# Mutating a nanobody against a DUF222 domain-containing protein

The target, a DUF222 domain-containing protein from Streptomycetaceae: MNSADRLSRVDALLGIAVDGAAAAIPGGPGDVSAPHNRAAAFLLRRALEDRLDSILGARHPVLLRCAARTRIAWLAQHVGTASAGRYATTWHCLSLACHYHRSVLPPTRAELRGWRDDVAAVLRELPTP

The starting nanobody, numbered sequentially rather than by an antibody scheme: QVQLQESGGGLVQPGGSLRLSCAASGRTFDVVAMGWFRQAPGKGREFVASIQTFLDIPDYTDSVKGRFTISRDNAKNTMYLQMNNLKPEDTATYYCARQDYSRGGLSSREFDHWGQGTQVTVSS

Predicted starting complex, target first:
Amino acid sequence: MNSADRLSRVDALLGIAVDGAAAAIPGGPGDVSAPHNRAAAFLLRRALEDRLDSILGARHPVLLRCAARTRIAWLAQHVGTASAGRYATTWHCLSLACHYHRSVLPPTRAELRGWRDDVAAVLRELPTP
Amino acid sequence: QVQLQESGGGLVQPGGSLRLSCAASGRTFDVVAMGWFRQAPGKGREFVASIQTFLDIPDYTDSVKGRFTISRDNAKNTMYLQMNNLKPEDTATYYCARQDYSRGGLSSREFDHWGQGTQVTVSS
Repeated sequence: MNSADRLSRVDALLGIAVDGAAAAIPGGPGDVSAPHNRAAAFLLRRALEDRLDSILGARHPVLLRCAARTRIAWLAQHVGTASAGRYATTWHCLSLACHYHRSVLPPTRAELRGWRDDVAAVLRELPTP
Repeated sequence: QVQLQESGGGLVQPGGSLRLSCAASGRTFDVVAMGWFRQAPGKGREFVASIQTFLDIPDYTDSVKGRFTISRDNAKNTMYLQMNNLKPEDTATYYCARQDYSRGGLSSREFDHWGQGTQVTVSS
């Protein structure tokens, strides 16, 4: 699964309409707003991870076994600190949103739309495999 | 409640150095970046430097690259800005800031909490 597929699934979960598609009805069978928001955060983080995994698979596959810290540090040496910093910050925000933590409320739809735009911008800056 | 307090500003001659500190208090689990901004009289506030908290990756505005260094001491919950080879155009009020994870859609230059500022004056 690639990063574009994950973004498309996020758009569907957030109710970003495709022309003619009906949004989920509040209170009906498609009203899964809390699970939607967690699933969207997870898919957004996976979109970043899938792109970096693809780059590493082509250029440095041994790092596929390493923690996110090591993989992002490698990225900083190969795409510059500005792009790697945006990747790291966006990934960090999404990781906090994905983790069950009493002090961190579930993400809002507005936060998820903002992170969705951040992910798309980061993906445009990174190499494609 | 999140609080940020800058210190280390002052008057210095051109070519001199200063080290700014930003002590942070309050919740820290959700901070994803910290940064320095400055505002000169008659100008808008401008980005100087930031550091993301996951890997301490720095970012700098072009006019300070090679002269300024941002860093953190996580144990002290303190951020620093080492300013070397200061120039008159660096004269400004310097603000520290932090960016929370919940910023959703904010650029890396948009921050949620701000300190009160510390004055840096570079003059003969």

All structures and binding outcomes here came from computation, and none was measured.

## CDR3 and CDR1

Round 1 tested S102L in the binder's CDR3, and predicted binding was greatly impaired relative to the parent, meaning the best design so far. The serine had only grazed the target's E111 and W115, and with leucine the binder could not be placed reliably. A larger, nonpolar side chain may fit poorly beside that glutamate.

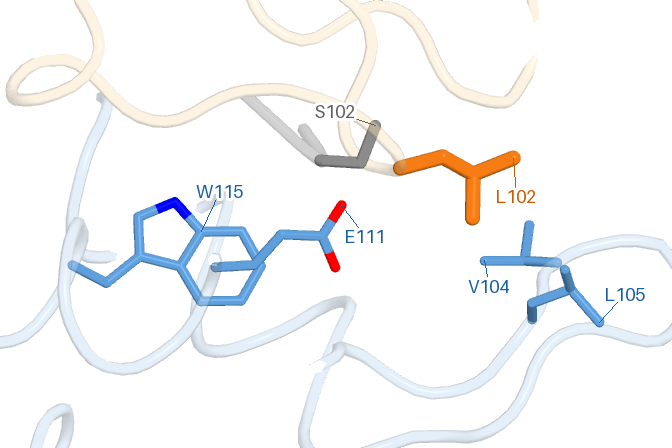
S102L near target E111 and W115, with the old side chain gray, the new one orange and target residues blue. Dashes in these pictures mark polar contacts in a single prediction; a bond that most other predictions lack is treated as absent in the text.

In round 2, the predicted outcome for D30M in CDR1 was a large loss against the parent. The aspartate had brushed the target's L96. Methionine might seem a natural partner for leucine, but no reliable pose emerged, and so slight an original contact does little to explain why.

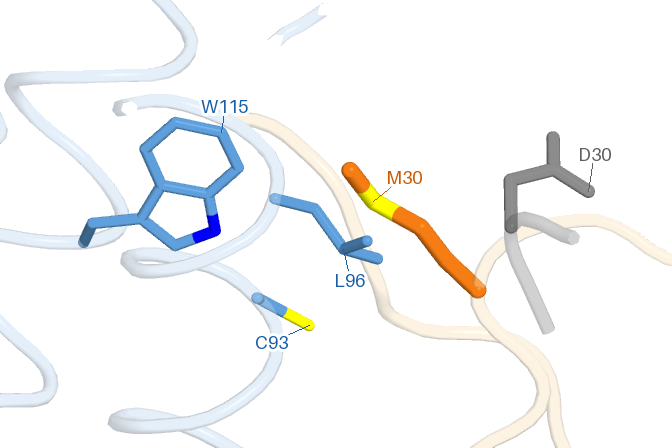
D30M with target C93, L96 and W115.

## CDR2 and its neighboring loops

The binder bearing D30H+F54Y+L55V+L106A, in round 3, was predicted to underperform the parent by a wide margin. H30 reached the target's V104. In CDR2, Y54 kept the phenylalanine's packing against target R69, I72, W91 and H92 and its backbone hydrogen bond to R69, while V55 held R69 and I72 but lost A73. Position 106 in CDR3 still only skimmed target D118. These modest shifts did not explain the loss or single out a mutation.

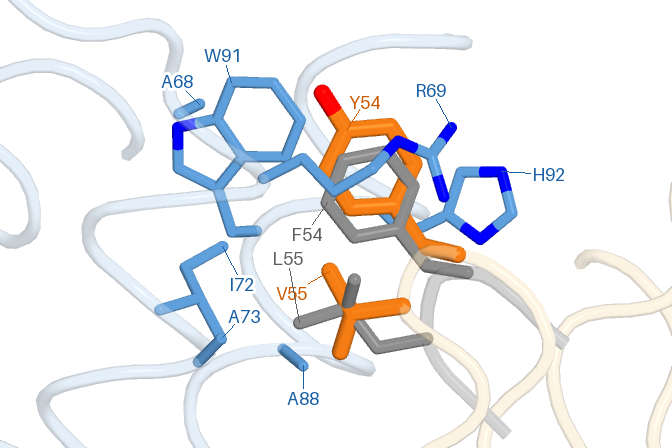
F54Y and L55V with target R69, I72, A73, W91 and H92.

Round 4 evaluated D30G+L55A+Q99R+L106F, giving a tighter predicted binder that became the new parent. A55 kept target I72 but gave up R69 and A73. G30, R99 and F106 only grazed target L96, T89 and D118, respectively, as their predecessors had.

The gains in contact lay elsewhere. The binder's F29 now packed against target L96, and its Q52 packed against T89 and hydrogen-bonded to H92, although I57 lost target A84. Smaller residues at 30 and 55 may have let the loops settle differently, but no single mutation could be credited.

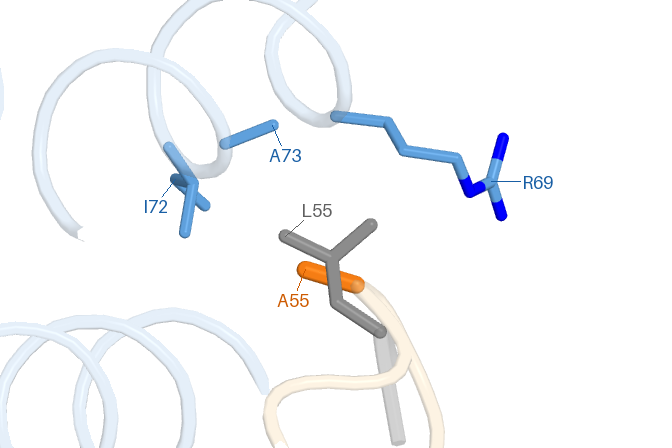
L55A with target R69, I72 and A73.

With F54N, in round 5, predicted binding was severely impaired. The binder's F54 had lain against target A68, R69, I72, W91 and H92, and the asparagine variant had no dependable pose. A small polar amide probably could not replace a ring spanning so much aliphatic and aromatic surface.

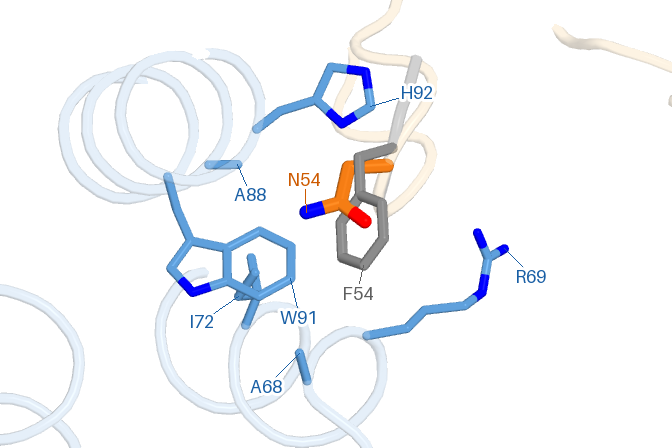
F54N with target A68, R69, I72, W91 and H92.

The predicted result for G105E in round 6 was a wash, and the parent was kept. The binder's G105 had made a backbone hydrogen bond to target D118, whereas E105 found no lasting contact. That bond appeared dispensable here, even with a negative charge introduced in the loop facing the aspartate.

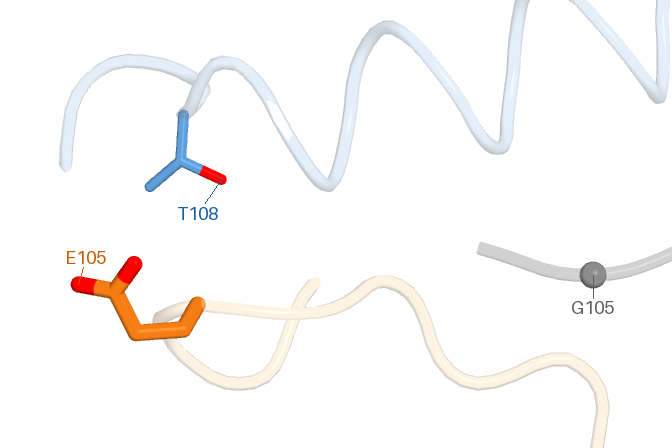
G105E with target T108, the old binder laid onto the new pose.

In round 7, the binder carrying Q52S+T53Q was predicted to perform much like the parent, and neither mutation was retained. S52 gave up the glutamine's packing against target A88 and T89 and its hydrogen bond to H92, leaving light touches on G85, A88 and T89. Q53 packed against H92, which threonine had only brushed.

Nearby, the binder's A55 gained target R69 and its I57 gained A76 and A84, while F54 lost its backbone bond to R69. The gains and losses may have offset each other.

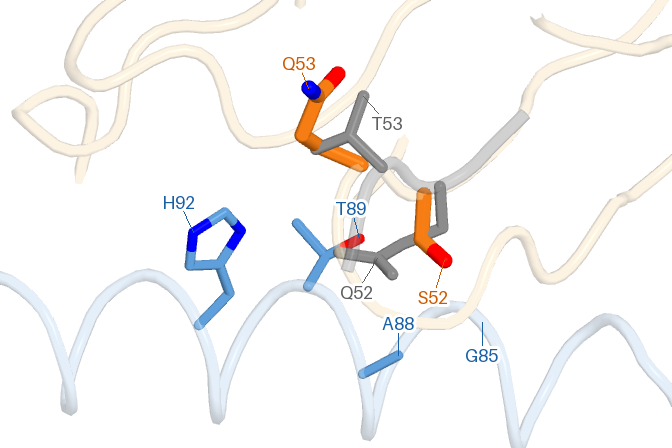
Q52S and T53Q with target G85, A88, T89 and H92.

Round 8 examined F54I+A55I and produced a much looser predicted binder than the parent. I54 kept target W91, H92 and the backbone bond to R69, but no longer packed against A68, R69 or I72. I55 covered R69, I72 and A73. The binder's F106 gained packing against target D118, and its Q52 lost the bond to H92. Two branched aliphatic residues seemed a poor substitute for a broad ring beside a small neighbor.

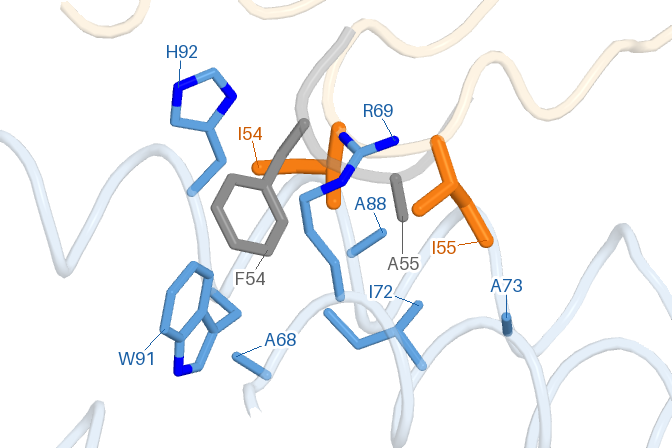
F54I and A55I with target A68, R69, I72, A73, W91 and H92.

## Facing the target's R69 and H92

Predicted binding of the V32Y variant, in round 9, was greatly impaired. This CDR1 valine had nestled against target T89, H92 and C93, and with tyrosine no convincing complex was found. The ring was probably too large for a space against the helix that valine already filled.

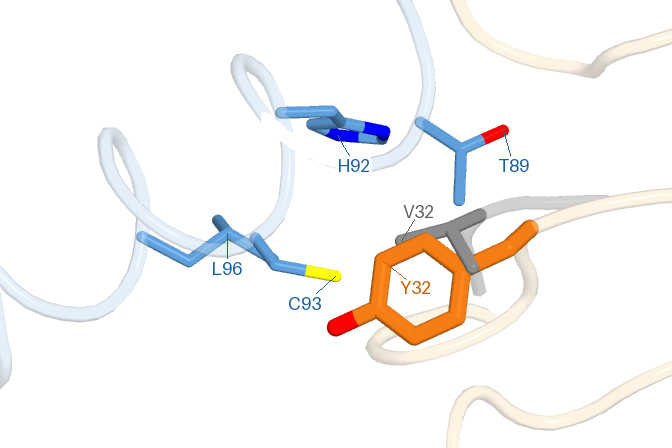
V32Y with target T89, H92, C93 and L96.

For A55K in round 10, the computed outcome against the parent was a heavy loss. The alanine had rested on target I72, and the lysine variant could not be positioned with confidence. A positive charge may be unwelcome beside that hydrophobic residue and the target's own positive R69.

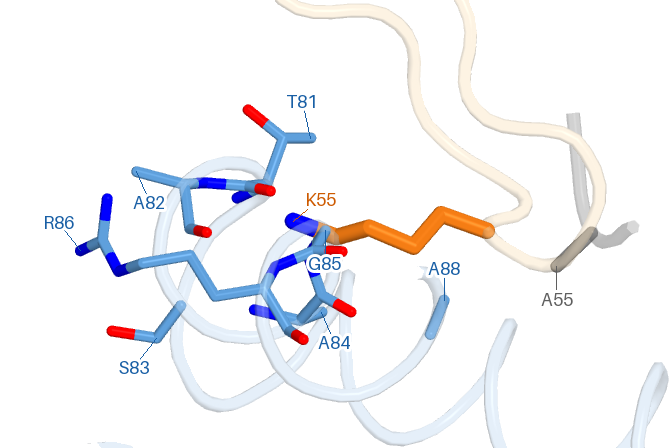
A55K with target T81, A84, G85 and A88, the variant laid onto the earlier design's pose.

The round 11 binder, bearing G30I+V32M, fell far short of the parent in the prediction. I30 packed against target L96, and M32 kept H92 and C93 while trading T89 for L96. Meanwhile the binder's F29 lost target L96 and V104, and its Q52 lost the bond to H92. The larger side chains may have displaced F29, so that their new contacts came at a neighbor's expense.

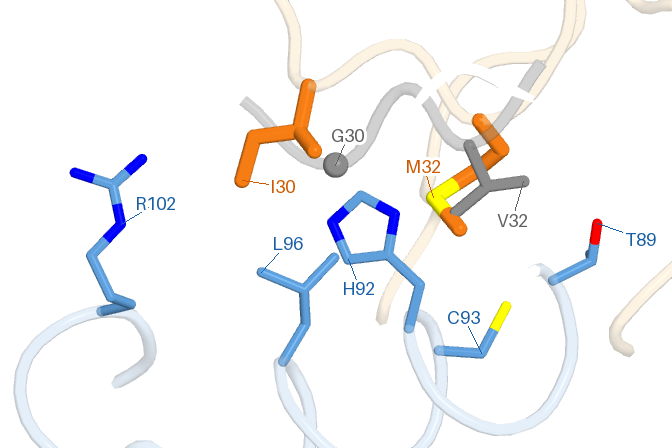
V32M and G30I with target T89, H92, C93 and L96.

Round 12 assessed F29Y+G30D+V32N+P58S, yielding a far weaker predicted binder. F29 had packed against target L96, H101 and V104, but Y29 only grazed R102, and D30 made no stable contact. N32 hydrogen-bonded to target H92 and the backbone of T89, still packing against T89 but no longer against C93. In CDR2, S58 brushed target T81 as proline had, and I57 regained A84. The new hydrogen bonds apparently did not make up for the lost nonpolar packing, though the mutations could not be judged separately.

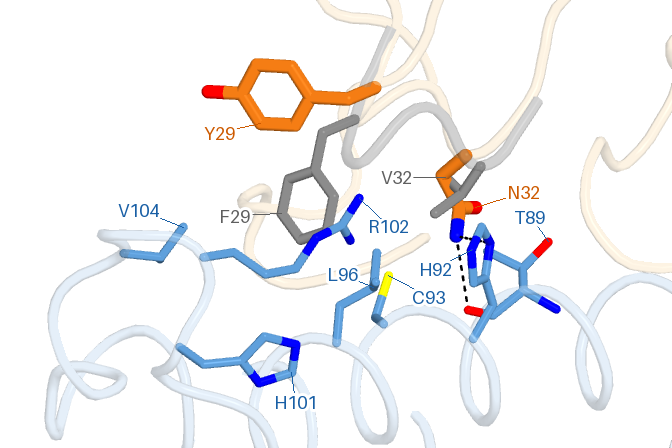
V32N and F29Y with target T89, H92, C93, L96, H101, R102 and V104.

With A55Q+F106Q, in round 13, modelled binding was sharply impaired. Q55 kept target I72 and added packing against R69 and a hydrogen bond to its backbone. Q106 exchanged a faint contact with target D118 for one with A110. However, the binder's Q52 lost T89 and its bond to H92, and F54 lost A68. Again, a residue that gained contacts coincided with neighbors that lost theirs.

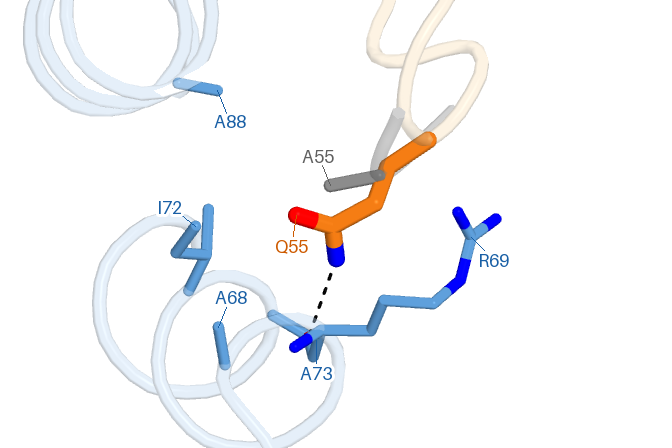
A55Q with target A68, R69, I72 and A73.

The predicted outcome for Q52S+T53V in round 14 was a gain, and this design became the parent. As in round 7, S52 only skimmed target G85, A88 and T89, position 53 packed against H92, I57 gained A76 and A84, and F54 lost its backbone bond to R69. This time the binder's Y101 also gained a backbone hydrogen bond to target W115, while F29 lost V104.

The variants of rounds 7 and 14 differed only at position 53, so valine was favored over glutamine when paired with S52. A compact, nonpolar side chain plausibly sat against the histidine ring at less cost than a flexible amide.

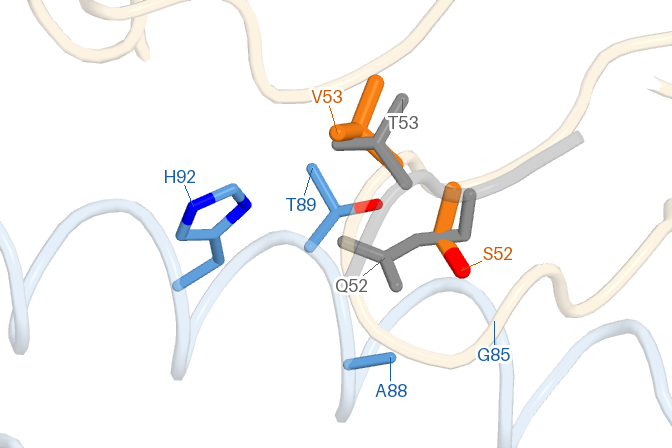
Q52S and T53V with target G85, A88, T89 and H92.

## CDR3 and the loops beside it

In round 15, the binder with F29L+G105Y was predicted to underperform the parent. L29 lost the phenylalanine's hold on target L96 and found no other steady partner. Y105 merely brushed target G114 and D118, without the glycine's backbone bond. Since that bond had been lost harmlessly in round 6, the missing ring at 29 was a plausible cause, though the bulk of Y105 could also have mattered.

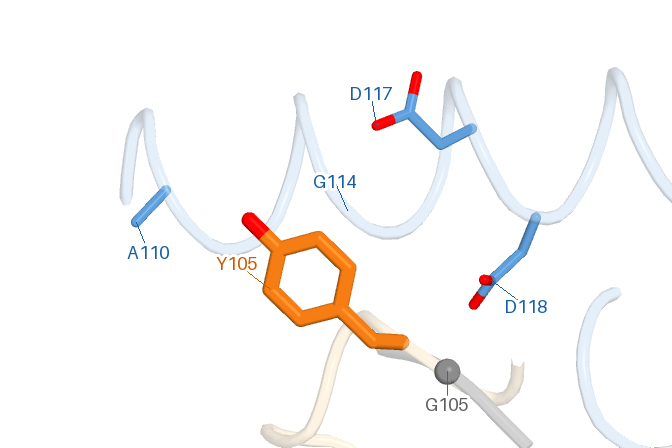
G105Y with target A110, G114, D117 and D118.

Round 16 evaluated G30L+Y101N, giving a looser predicted binder than the parent. L30 made no lasting contact, where glycine had grazed target L96. N101 still packed against target C93 and L96 but lost both the tyrosine's packing against W115 and its backbone bond there. The binder's S102 also lost target E111, while S108 gained R86. Asparagine was probably too short to bridge the two target helices, although L30 may have shared the blame.

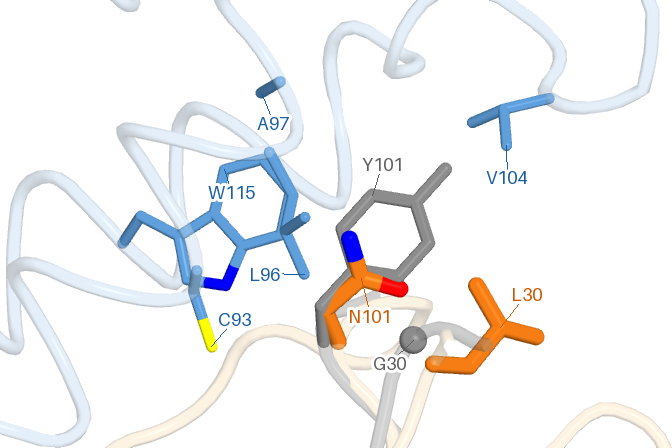
Y101N and G30L with target C93, L96, V104 and W115.

With G104S, in round 17, predicted binding improved, and the variant became the parent. The glycine had only brushed target G114 and D118. Serine packed against G114, and the binder's F106 gained target V122. A glycine leaves a helix surface open to close approach, so a small side chain may have fitted there while also steadying CDR3.

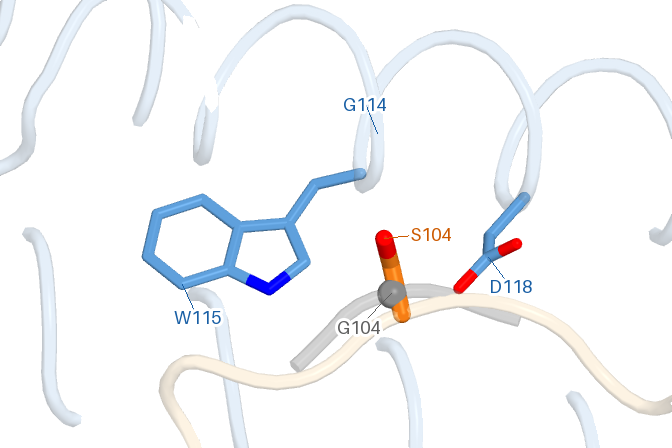
G104S with target G114, W115 and D118.

For I57D+S102D in round 18, the computed outcome was a large loss, and the parent stood. The binder's I57 had covered target I72, A76, T81, A84 and G85, and its S102 had packed against E111. The variant had no reliable pose. One aspartate would face a largely nonpolar patch and the other a like charge, so either could have been responsible.

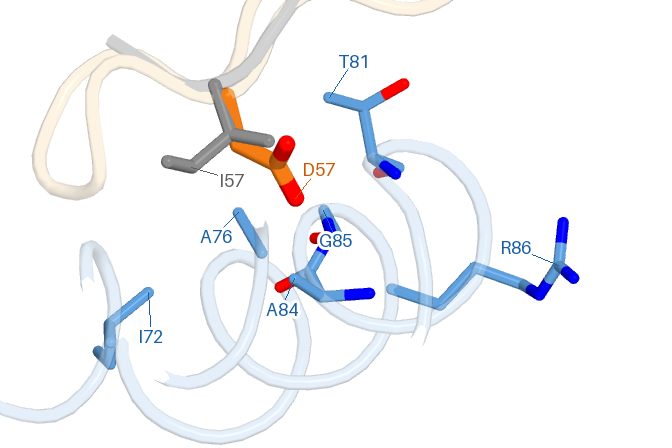
I57D with target I72, A76, T81, A84 and G85, the variant laid onto the earlier design's pose.

## What this target wants from a binder

The best design came from round 17 and carried D30G+Q52S+T53V+L55A+Q99R+G104S+L106F. It was predicted to bind far better than the start, with a confidently modelled interface.

Its sequence: QVQLQESGGGLVQPGGSLRLSCAASGRTFGVVAMGWFRQAPGKGREFVASISVFADIPDYTDSVKGRFTISRDNAKNTMYLQMNNLKPEDTATYYCARRDYSRSGFSSREFDHWGQGTQVTVSS

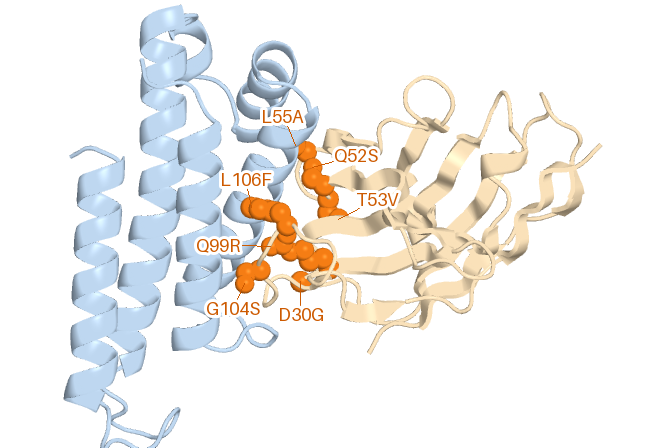
The whole final complex, with the target pale blue, the binder pale orange and side chains that differ from the start as orange spheres.

The predictions favored a mostly nonpolar core on the target's helices. In CDR2, that meant F54 spanning target A68, R69, I72, W91 and H92, I57 on the patch around A76 and A84, and V53 against H92, paired with a small S52. In CDR1, they favored a compact V32 against target T89, H92 and C93, and F29 against L96, H101 and V104.

In CDR3, the favored design had an aromatic Y101 reaching from target C93 and L96 to W115, with serines at 102 and 104 against E111 and G114. Its R99 formed a salt bridge with target D118, and its F106 packed against R86, D118 and V122, though neither residue was tested alone.

The predictions leaned toward small residues at binder positions 30 and 55, and disfavored methionine at 30, lysine at 55, tyrosine at 32, leucine at 102 and asparagine at 54. Variants that replaced the rings at 29 or 101, or put acids at 57 and 102 together, also fared poorly. Extra contacts at a mutated position tended not to help when its neighbors lost their packing.